# Substitutions in a minibinder against a DUF4375 protein

The target is a DUF4375 domain-containing protein from Planctomycetales.

Target sequence: MAFDPQTRLLAGSHRLAPLLNYAGFGYVPGCIEEGGYRVCGRFIAGDRVLELVYRWGLAEVNYSVGNLSMSHAEYMDRLGVADKSVFLSEQHDISCEGFDGLYADLRDYCSDFLAGDASEFAMLAQQRPYLRIIA

Starting minibinder: PPGLTEREIEEIVEAYRRMLRHISPREAKVDLFDKYAEKIDDADYDRLAALFRRARIEHERAAAQ

The predicted pose of the binder on its target:
Amino acid sequence: MAFDPQTRLLAGSHRLAPLLNYAGFGYVPGCIEEGGYRVCGRFIAGDRVLELVYRWGLAEVNYSVGNLSMSHAEYMDRLGVADKSVFLSEQHDISCEGFDGLYADLRDYCSDFLAGDASEFAMLAQQRPYLRIIA
Amino acid sequence: PPGLTEREIEEIVEAYRRMLRHISPREAKVDLFDKYAEKIDDADYDRLAALFRRARIEHERAAAQ
Repeated sequence: MAFDPQTRLLAGSHRLAPLLNYAGFGYVPGCIEEGGYRVCGRFIAGDRVLELVYRWGLAEVNYSVGNLSMSHAEYMDRLGVADKSVFLSEQHDISCEGFDGLYADLRDYCSDFLAGDASEFAMLAQQRPYLRIIA
Repeated sequence: PPGLTEREIEEIVEAYRRMLRHISPREAKVDLFDKYAEKIDDADYDRLAALFRRARIEHERAAAQ
């Protein structure tokens, strides 16, 4: 069988769907880029978007609420759980592709994005690395 | 033609081991999969992913010594 990244992303999205569909997100397939080897898809609930980019496994995972956005790595870091993230610990393990680790992180750490009012998400998305006292 | 030969798989894994001396495991994986994208079938992808994982673990153990 020829390698088909669209099929791999779709299969991975089905692994995420029980959690995300319960939270009110619907899956929308995205574009195909780079000669068919980079594919994207989105889980959408109103102005909340979880974007998945597949290129030999999950290459990017991005969150947005309206105009505010964070990568998964930024979100886990700003929540203070980057060292506990299953997805981030598995990024160097090619055989995992990332979907199960992402499911675990979504379940364990992303409740404000999935089901809350997104006020914590908004605060974290606007967070800066260091705030200087203005002279 | 679809699919990689056993020799091609061996050459790709050896290239991966060499690349790990200079770039990250993820960069090496993406570069090699991109280079061979038109020949890789589903079974090759899964097999190479497993072989790359073993090579990465071996590389990291050697570097820790």

Every structure and outcome here is a computational prediction, and none comes from an experiment.

## Trial 1: I40A

I40A is predicted to be severely damaging. The binder's I40 lies in a loop and only grazes target F3, yet alanine leaves no reliable binding pose. So small a contact does not explain the loss; the isoleucine may help support the binder's own shape.

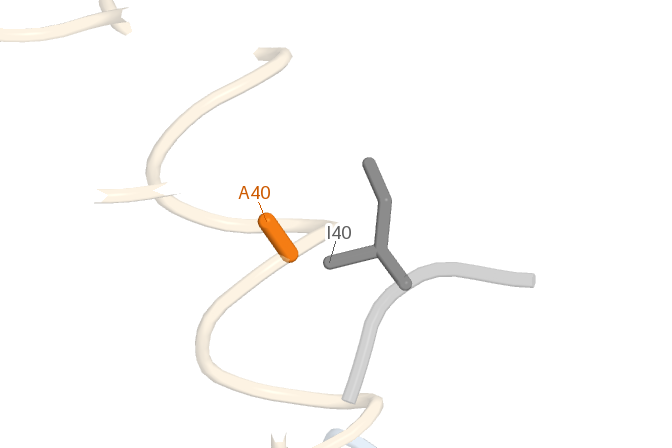
I40A overlaid on the starting pose, with the old side chain gray and the new one orange; target residues, blue in these close-ups, are too distant to appear. In every panel, a dashed line is a polar contact in that particular model; only those that persist from model to model count as bonds in the text.

## Trial 2: F33L

The F33L variant is more likely to bind, by the model, and becomes the baseline. In binder helix 2, F33 lies against target W56 and I94, whereas leucine touches only W56. The pose shifts: binder K29 and F52 leave I94, and binder I40 reaches W56. A smaller hydrophobic side chain may let the binder settle better around the tryptophan.

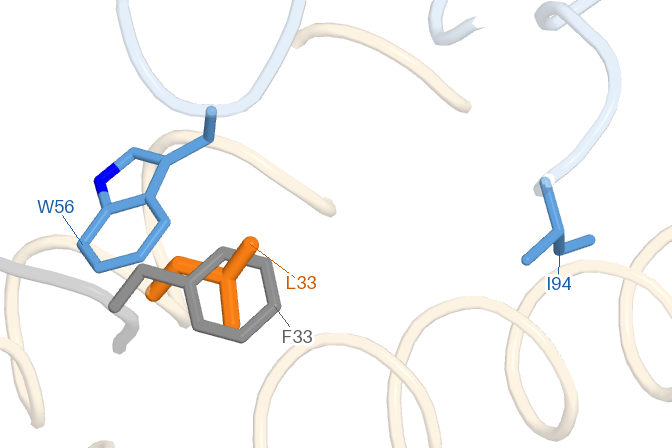
F33L with target W56 and I94.

## Trial 3: I40W

I40W is predicted to do serious damage and is discarded. Binder I40 now rests on target W56, but with tryptophan in its place the model finds no convincing complex. The large ring may not fit the space available.

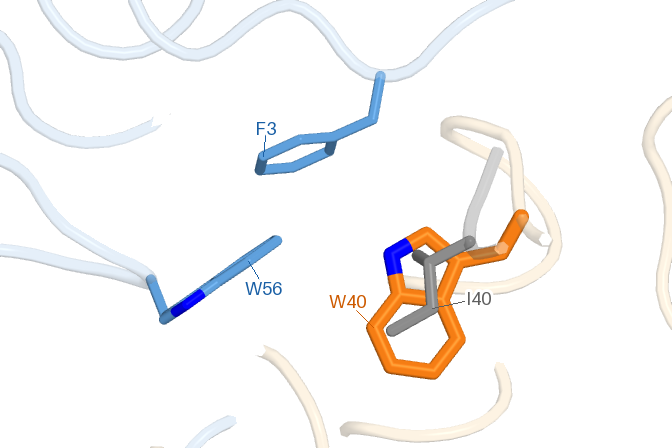
I40W with target F3 and W56.

## Trial 4: D34E/D46F

With D34E/D46F, binding is far less likely, by the model. D34, in binder helix 2, forms a salt bridge with target R55 and a hydrogen bond to W56. D46, in helix 3, pairs with target R8. One substitution lengthens an acid and the other removes one, and no dependable pose remains. Either or both could be responsible.

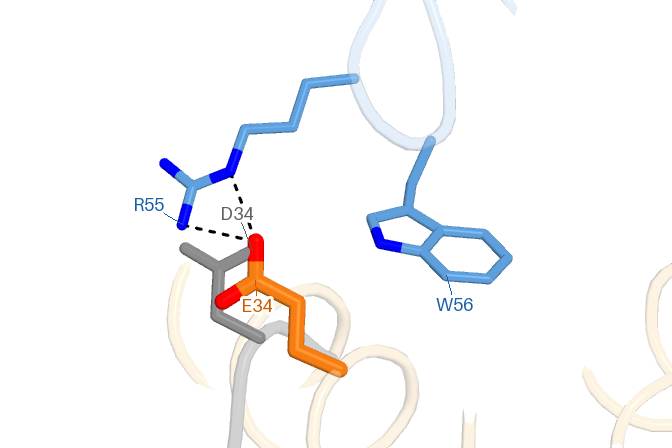
D34E with target R55 and W56.

## Trial 5: A37L

A37L is predicted to be tolerated, with no gain, so the baseline stands. Both side chains at this helix 2 position touch target Y37 and W56. Binder R26 adds hydrogen bonds to the backbone of target R55 and W56, and binder V30 meets W56. Extra contacts evidently need not improve a design.

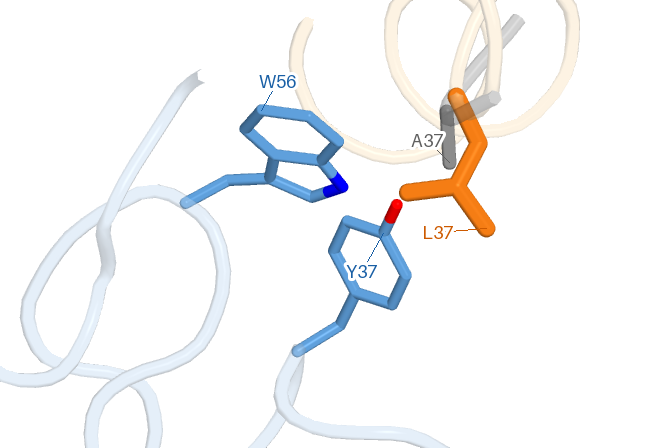
Binder A37L with target Y37 and W56.

## Trial 6: R53Y

R53Y is predicted to be advantageous and is carried forward. In the baseline, R53 of binder helix 3 leans on target I94. Tyrosine spreads across H92, D93 and I94, suggesting that a flat ring suits this loop better than a flexible, charged chain. Elsewhere, binder P25 and R26 gain contacts with target E90, and binder Y45 bonds to the backbone of target G57.

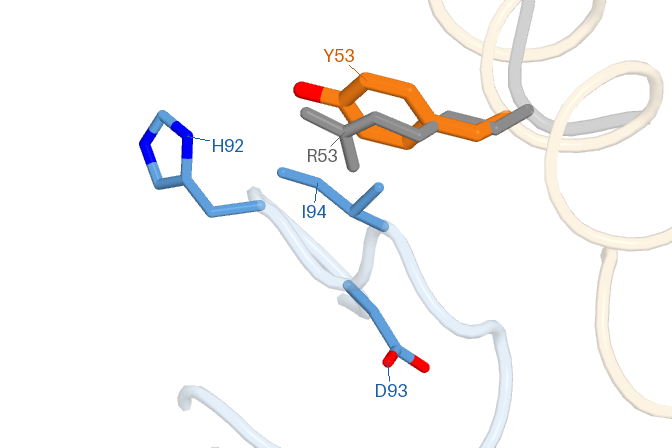
R53Y with target H92, D93 and I94.

## Trial 7: L33R

By the model, L33R makes the design much less likely to bind, and leucine stays. Binder L33 sits against target W56, and arginine there yields no trustworthy pose. A likely reason is the cost of placing a charge where hydrophobic side chains have been covering the tryptophan.

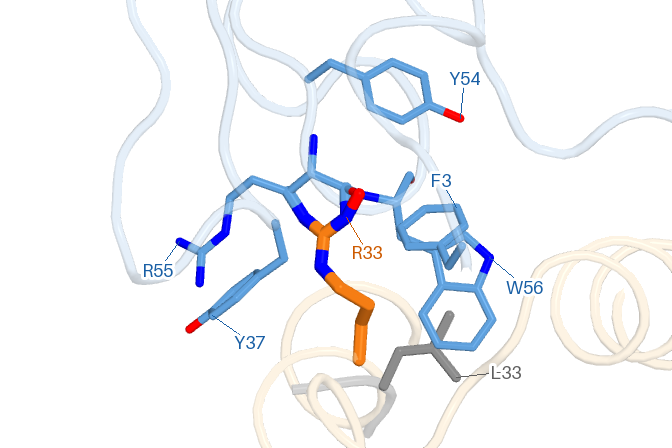
L33R with target F3, Y37, Y54, R55 and W56.

## Trial 8: R26E

R26E is predicted to be damaging and is dropped. From binder helix 2, R26 forms a salt bridge with target E90, lies along F87 and bonds to the backbone of L58 and F87. Glutamate instead puts a negative charge near E90, where repulsion probably works against it. Binder P25, K29 and Y45 also lose their contacts with target E90, C96 and G57, respectively.

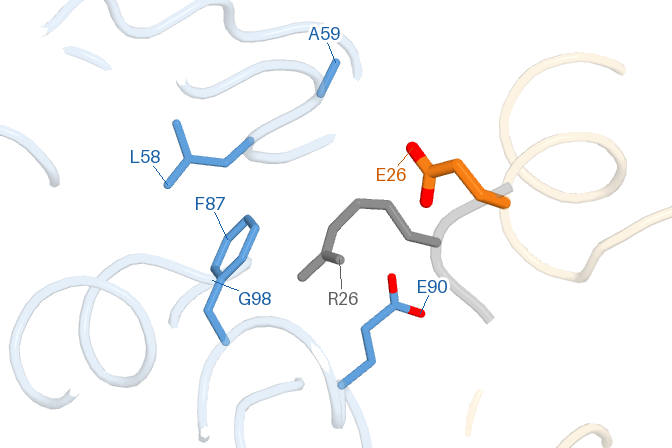
R26E with target L58, A59, F87, E90 and G98.

## Trial 9: Y45F

Y45F makes binding more likely, by the model, and joins the baseline. In binder helix 3, Y45 nestles among target F3, R8, W56 and E97, with hydrogen bonds to E97 and the backbone of W56 and G57. Phenylalanine keeps the packing without those bonds.

Binder A49 and F52 gain contact with target S95 and C96, while binder R26 loses its bonds to L58 and F87, and V30 leaves target R55. The ring seems to be what matters, and the hydroxyl's bonds may not repay the cost of taking it out of water.

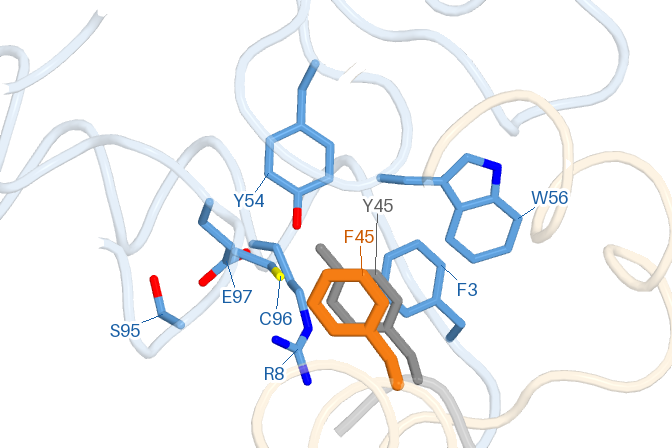
Y45F with target F3, R8, Y54, W56, S95, C96 and E97.

## Trial 10: R26K

The model treats R26K as tolerated but no better, so arginine remains. Lysine keeps the hydrogen bond from the binder's backbone to target E90, while giving up arginine's packing against F87 and E90. Together with R26E, this suggests that charge matters more here than exact shape.

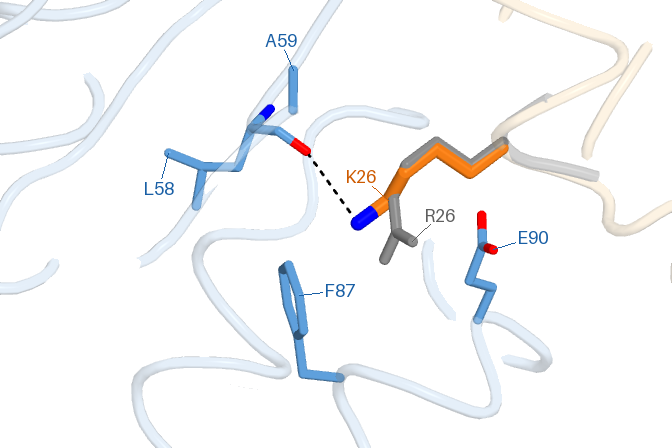
R26K with target L58, A59, F87 and E90.

## Trial 11: D34S

D34S is predicted to be neutral and is not adopted. Serine trades the salt bridge to target R55 for a hydrogen bond and still bonds to W56. Binder R26 regains its bonds to target L58 and F87, and V30 returns to R55. A short polar side chain appears sufficient at binder position 34, even without a charge.

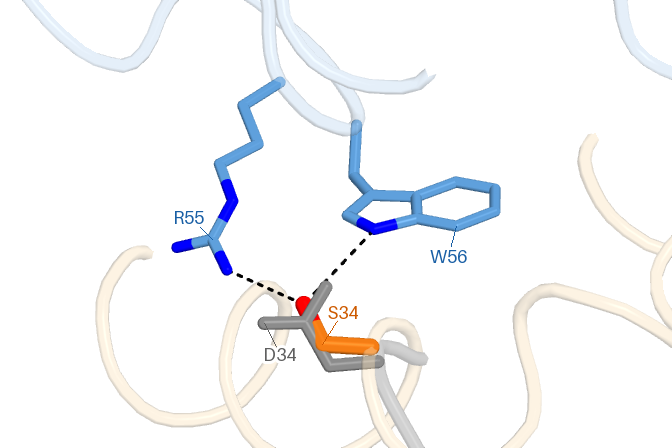
D34S with target R55 and W56.

## Trial 12: D41T/E60N

The pair D41T/E60N is predicted to be advantageous and gives the new baseline. Before and after, binder loop position 41 only brushes target M1, A2 and F3, and position 60 in helix 3 hardly reaches target Q91. Binder P1 gains contact with target A2, and R26 recovers its bonds to target L58 and F87. Removing two negative charges may help near the target's acidic residues, but the direct contacts explain little, and neither substitution can be credited alone.

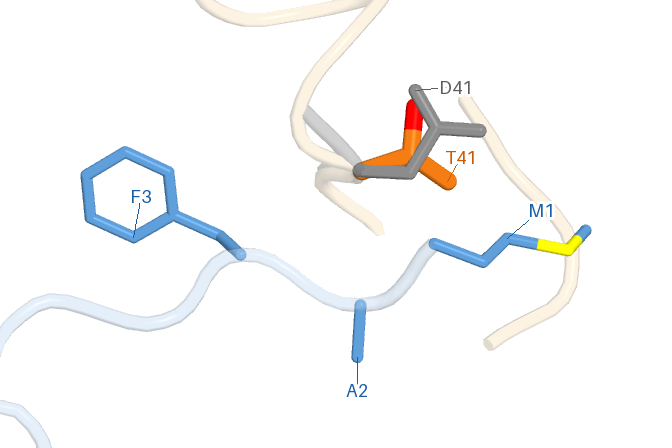
D41T with target M1, A2 and F3.

## Trial 13: D42H

Binding is about as likely with D42H, by the model, and the baseline is unchanged. D42, in binder helix 3, makes a salt bridge with target R8 and uses its backbone to bond to M1 and R8. Histidine keeps the backbone bonds, lies against M1, F3, D4 and R8, and hydrogen-bonds to A2, D4 and R8. These gains may merely offset losing the salt bridge and the contact of binder P1 with target A2.

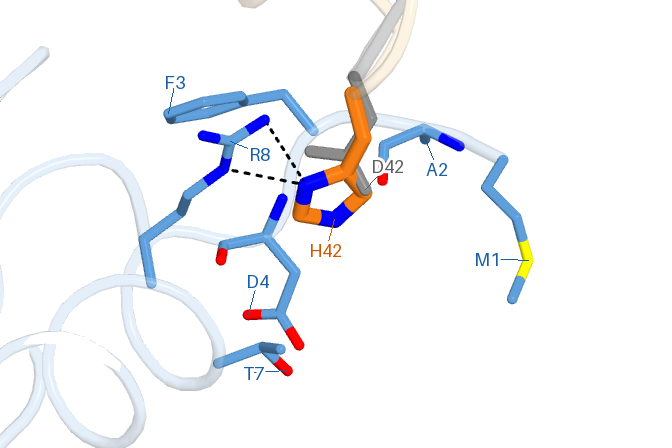
D42H with target M1, A2, F3, D4, T7 and R8.

## Trial 14: I40W

On the current baseline, I40W is again predicted to be severely damaging. Replacing the binder isoleucine that touches target W56 leaves no credible pose. The substitutions adopted since trial 3 apparently create no room for tryptophan.

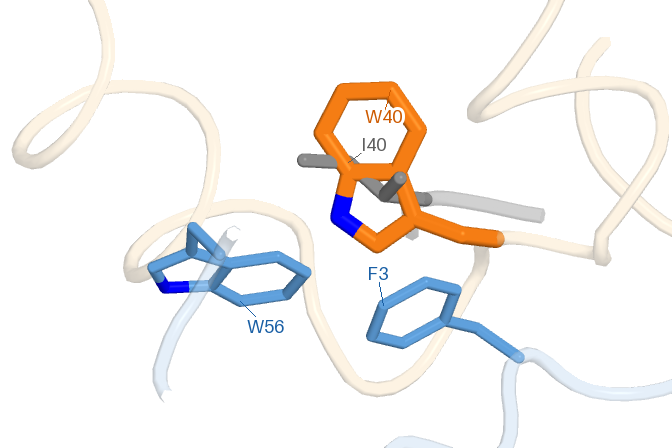
I40W with target F3 and W56.

## Trial 15: I40T

I40T is tolerated in the prediction, without an advantage, so isoleucine is retained. Threonine preserves the contact with target W56. Like isoleucine, it branches at the beta carbon, which alanine and tryptophan do not. Moderate size and branching may therefore count for more than hydrophobicity at this loop position.

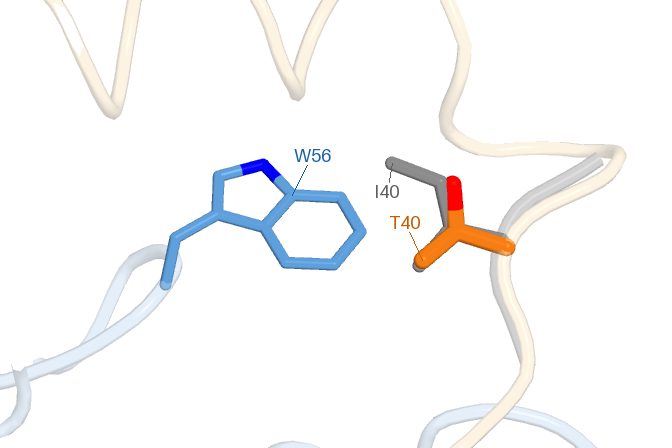
I40T with target W56.

## Trial 16: N60Q

N60Q leaves the predicted chance of binding essentially unchanged and is set aside. Both amides sit at the binder's periphery and scarcely meet target Q91, so an extra methylene has little to act on.

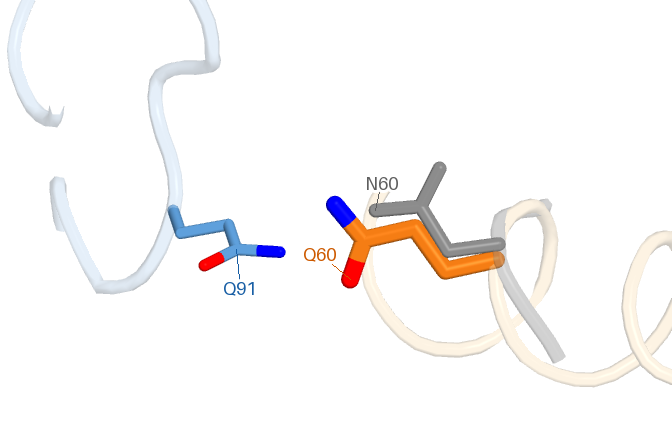
N60Q with target Q91.

## Trial 17: Y53R/N60R

The Y53R/N60R variant is far less likely to bind, by the model, and is rejected. Binder R53 touches target D93 and forms a salt bridge with it, but gives up tyrosine's packing on H92 and I94. R60 finds no lasting partner.

Binder K29 and A49 gain target I94, and binder R56 gains H92, while P25 loses target E90 and R26 loses its bonds to L58 and F87. Trial 6 suggests that removing the tyrosine contributes, though N60R may share the blame.

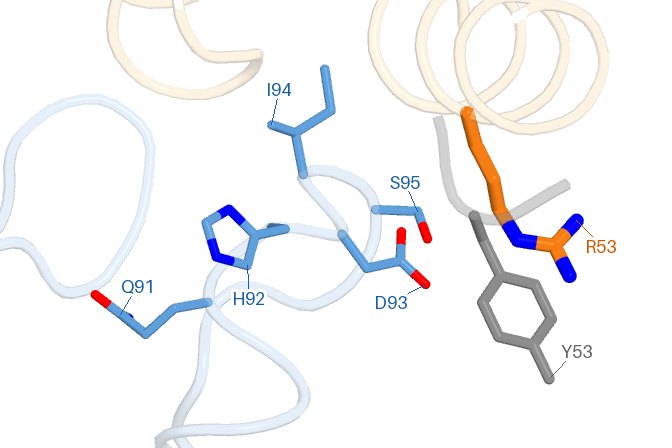
Y53R with target Q91, H92, D93, I94 and S95.

## Trial 18: L33R/F45Y

L33R/F45Y is predicted to be strongly damaging, and the baseline holds. Binder R33 touches target Y37 as well as W56. Y45 keeps the ring's packing and adds hydrogen bonds to target Y54, E97 and the G57 backbone. Binder L48 and F52 reach W56, but binder D34 and A37 lose it, and D42 loses its backbone bond to target R8. Both new residues fared worse than their counterparts in earlier trials, so both may contribute.

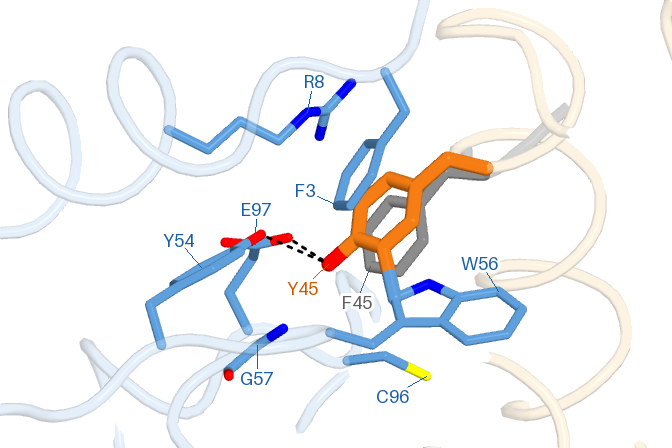
F45Y with target F3, R8, Y54, W56, G57, C96 and E97.

## The final design

The best design comes from trial 12 and carries F33L/D41T/Y45F/R53Y/E60N. It is far more likely to bind than the starting design, by the model, and its interface is predicted with confidence.

Final sequence: PPGLTEREIEEIVEAYRRMLRHISPREAKVDLLDKYAEKITDADFDRLAALFYRARIEHNRAAAQ

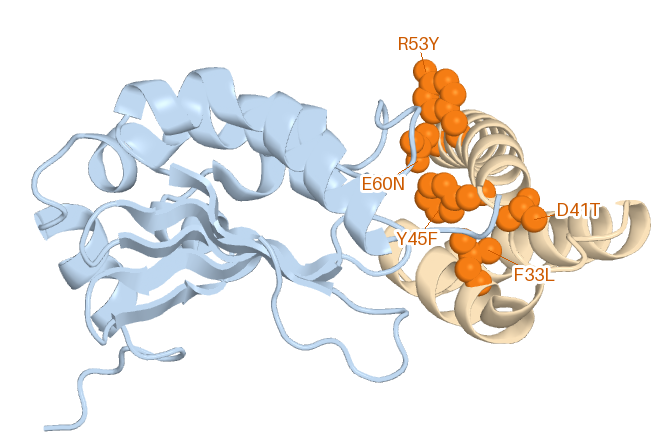
The final complex, with the target pale blue, the binder pale orange and the side chains that differ from the start as orange spheres.

## What this target wants from a binder

The predictions favor close packing around target W56, supplied by binder K29, L33, A37, I40 and F45. Leucine is preferred at 33, and phenylalanine over tyrosine at 45. Position 37 accepts alanine or leucine, and position 40 a medium, branched residue such as isoleucine or threonine. Along the target's H92 to C96 loop, the model favors tyrosine at binder 53, with A49 and F52 packing nearby.

Around this core, the predictions favor arginine or lysine at binder 26, facing target E90, and aspartate or serine at 34, facing R55 and W56. Binder D42 and D46 pair with target R8; histidine can replace D42, while D46 was never changed alone. Neutral polar residues at 41 and 60 are favored as a pair.

The choices to avoid, by the model, are arginine at binder 33 or 53, glutamate at 26, alanine or tryptophan at 40, and the combination D34E/D46F. Added hydrogen bonds and salt bridges do not reliably improve these predictions, and a side chain's fit appears to be the better guide.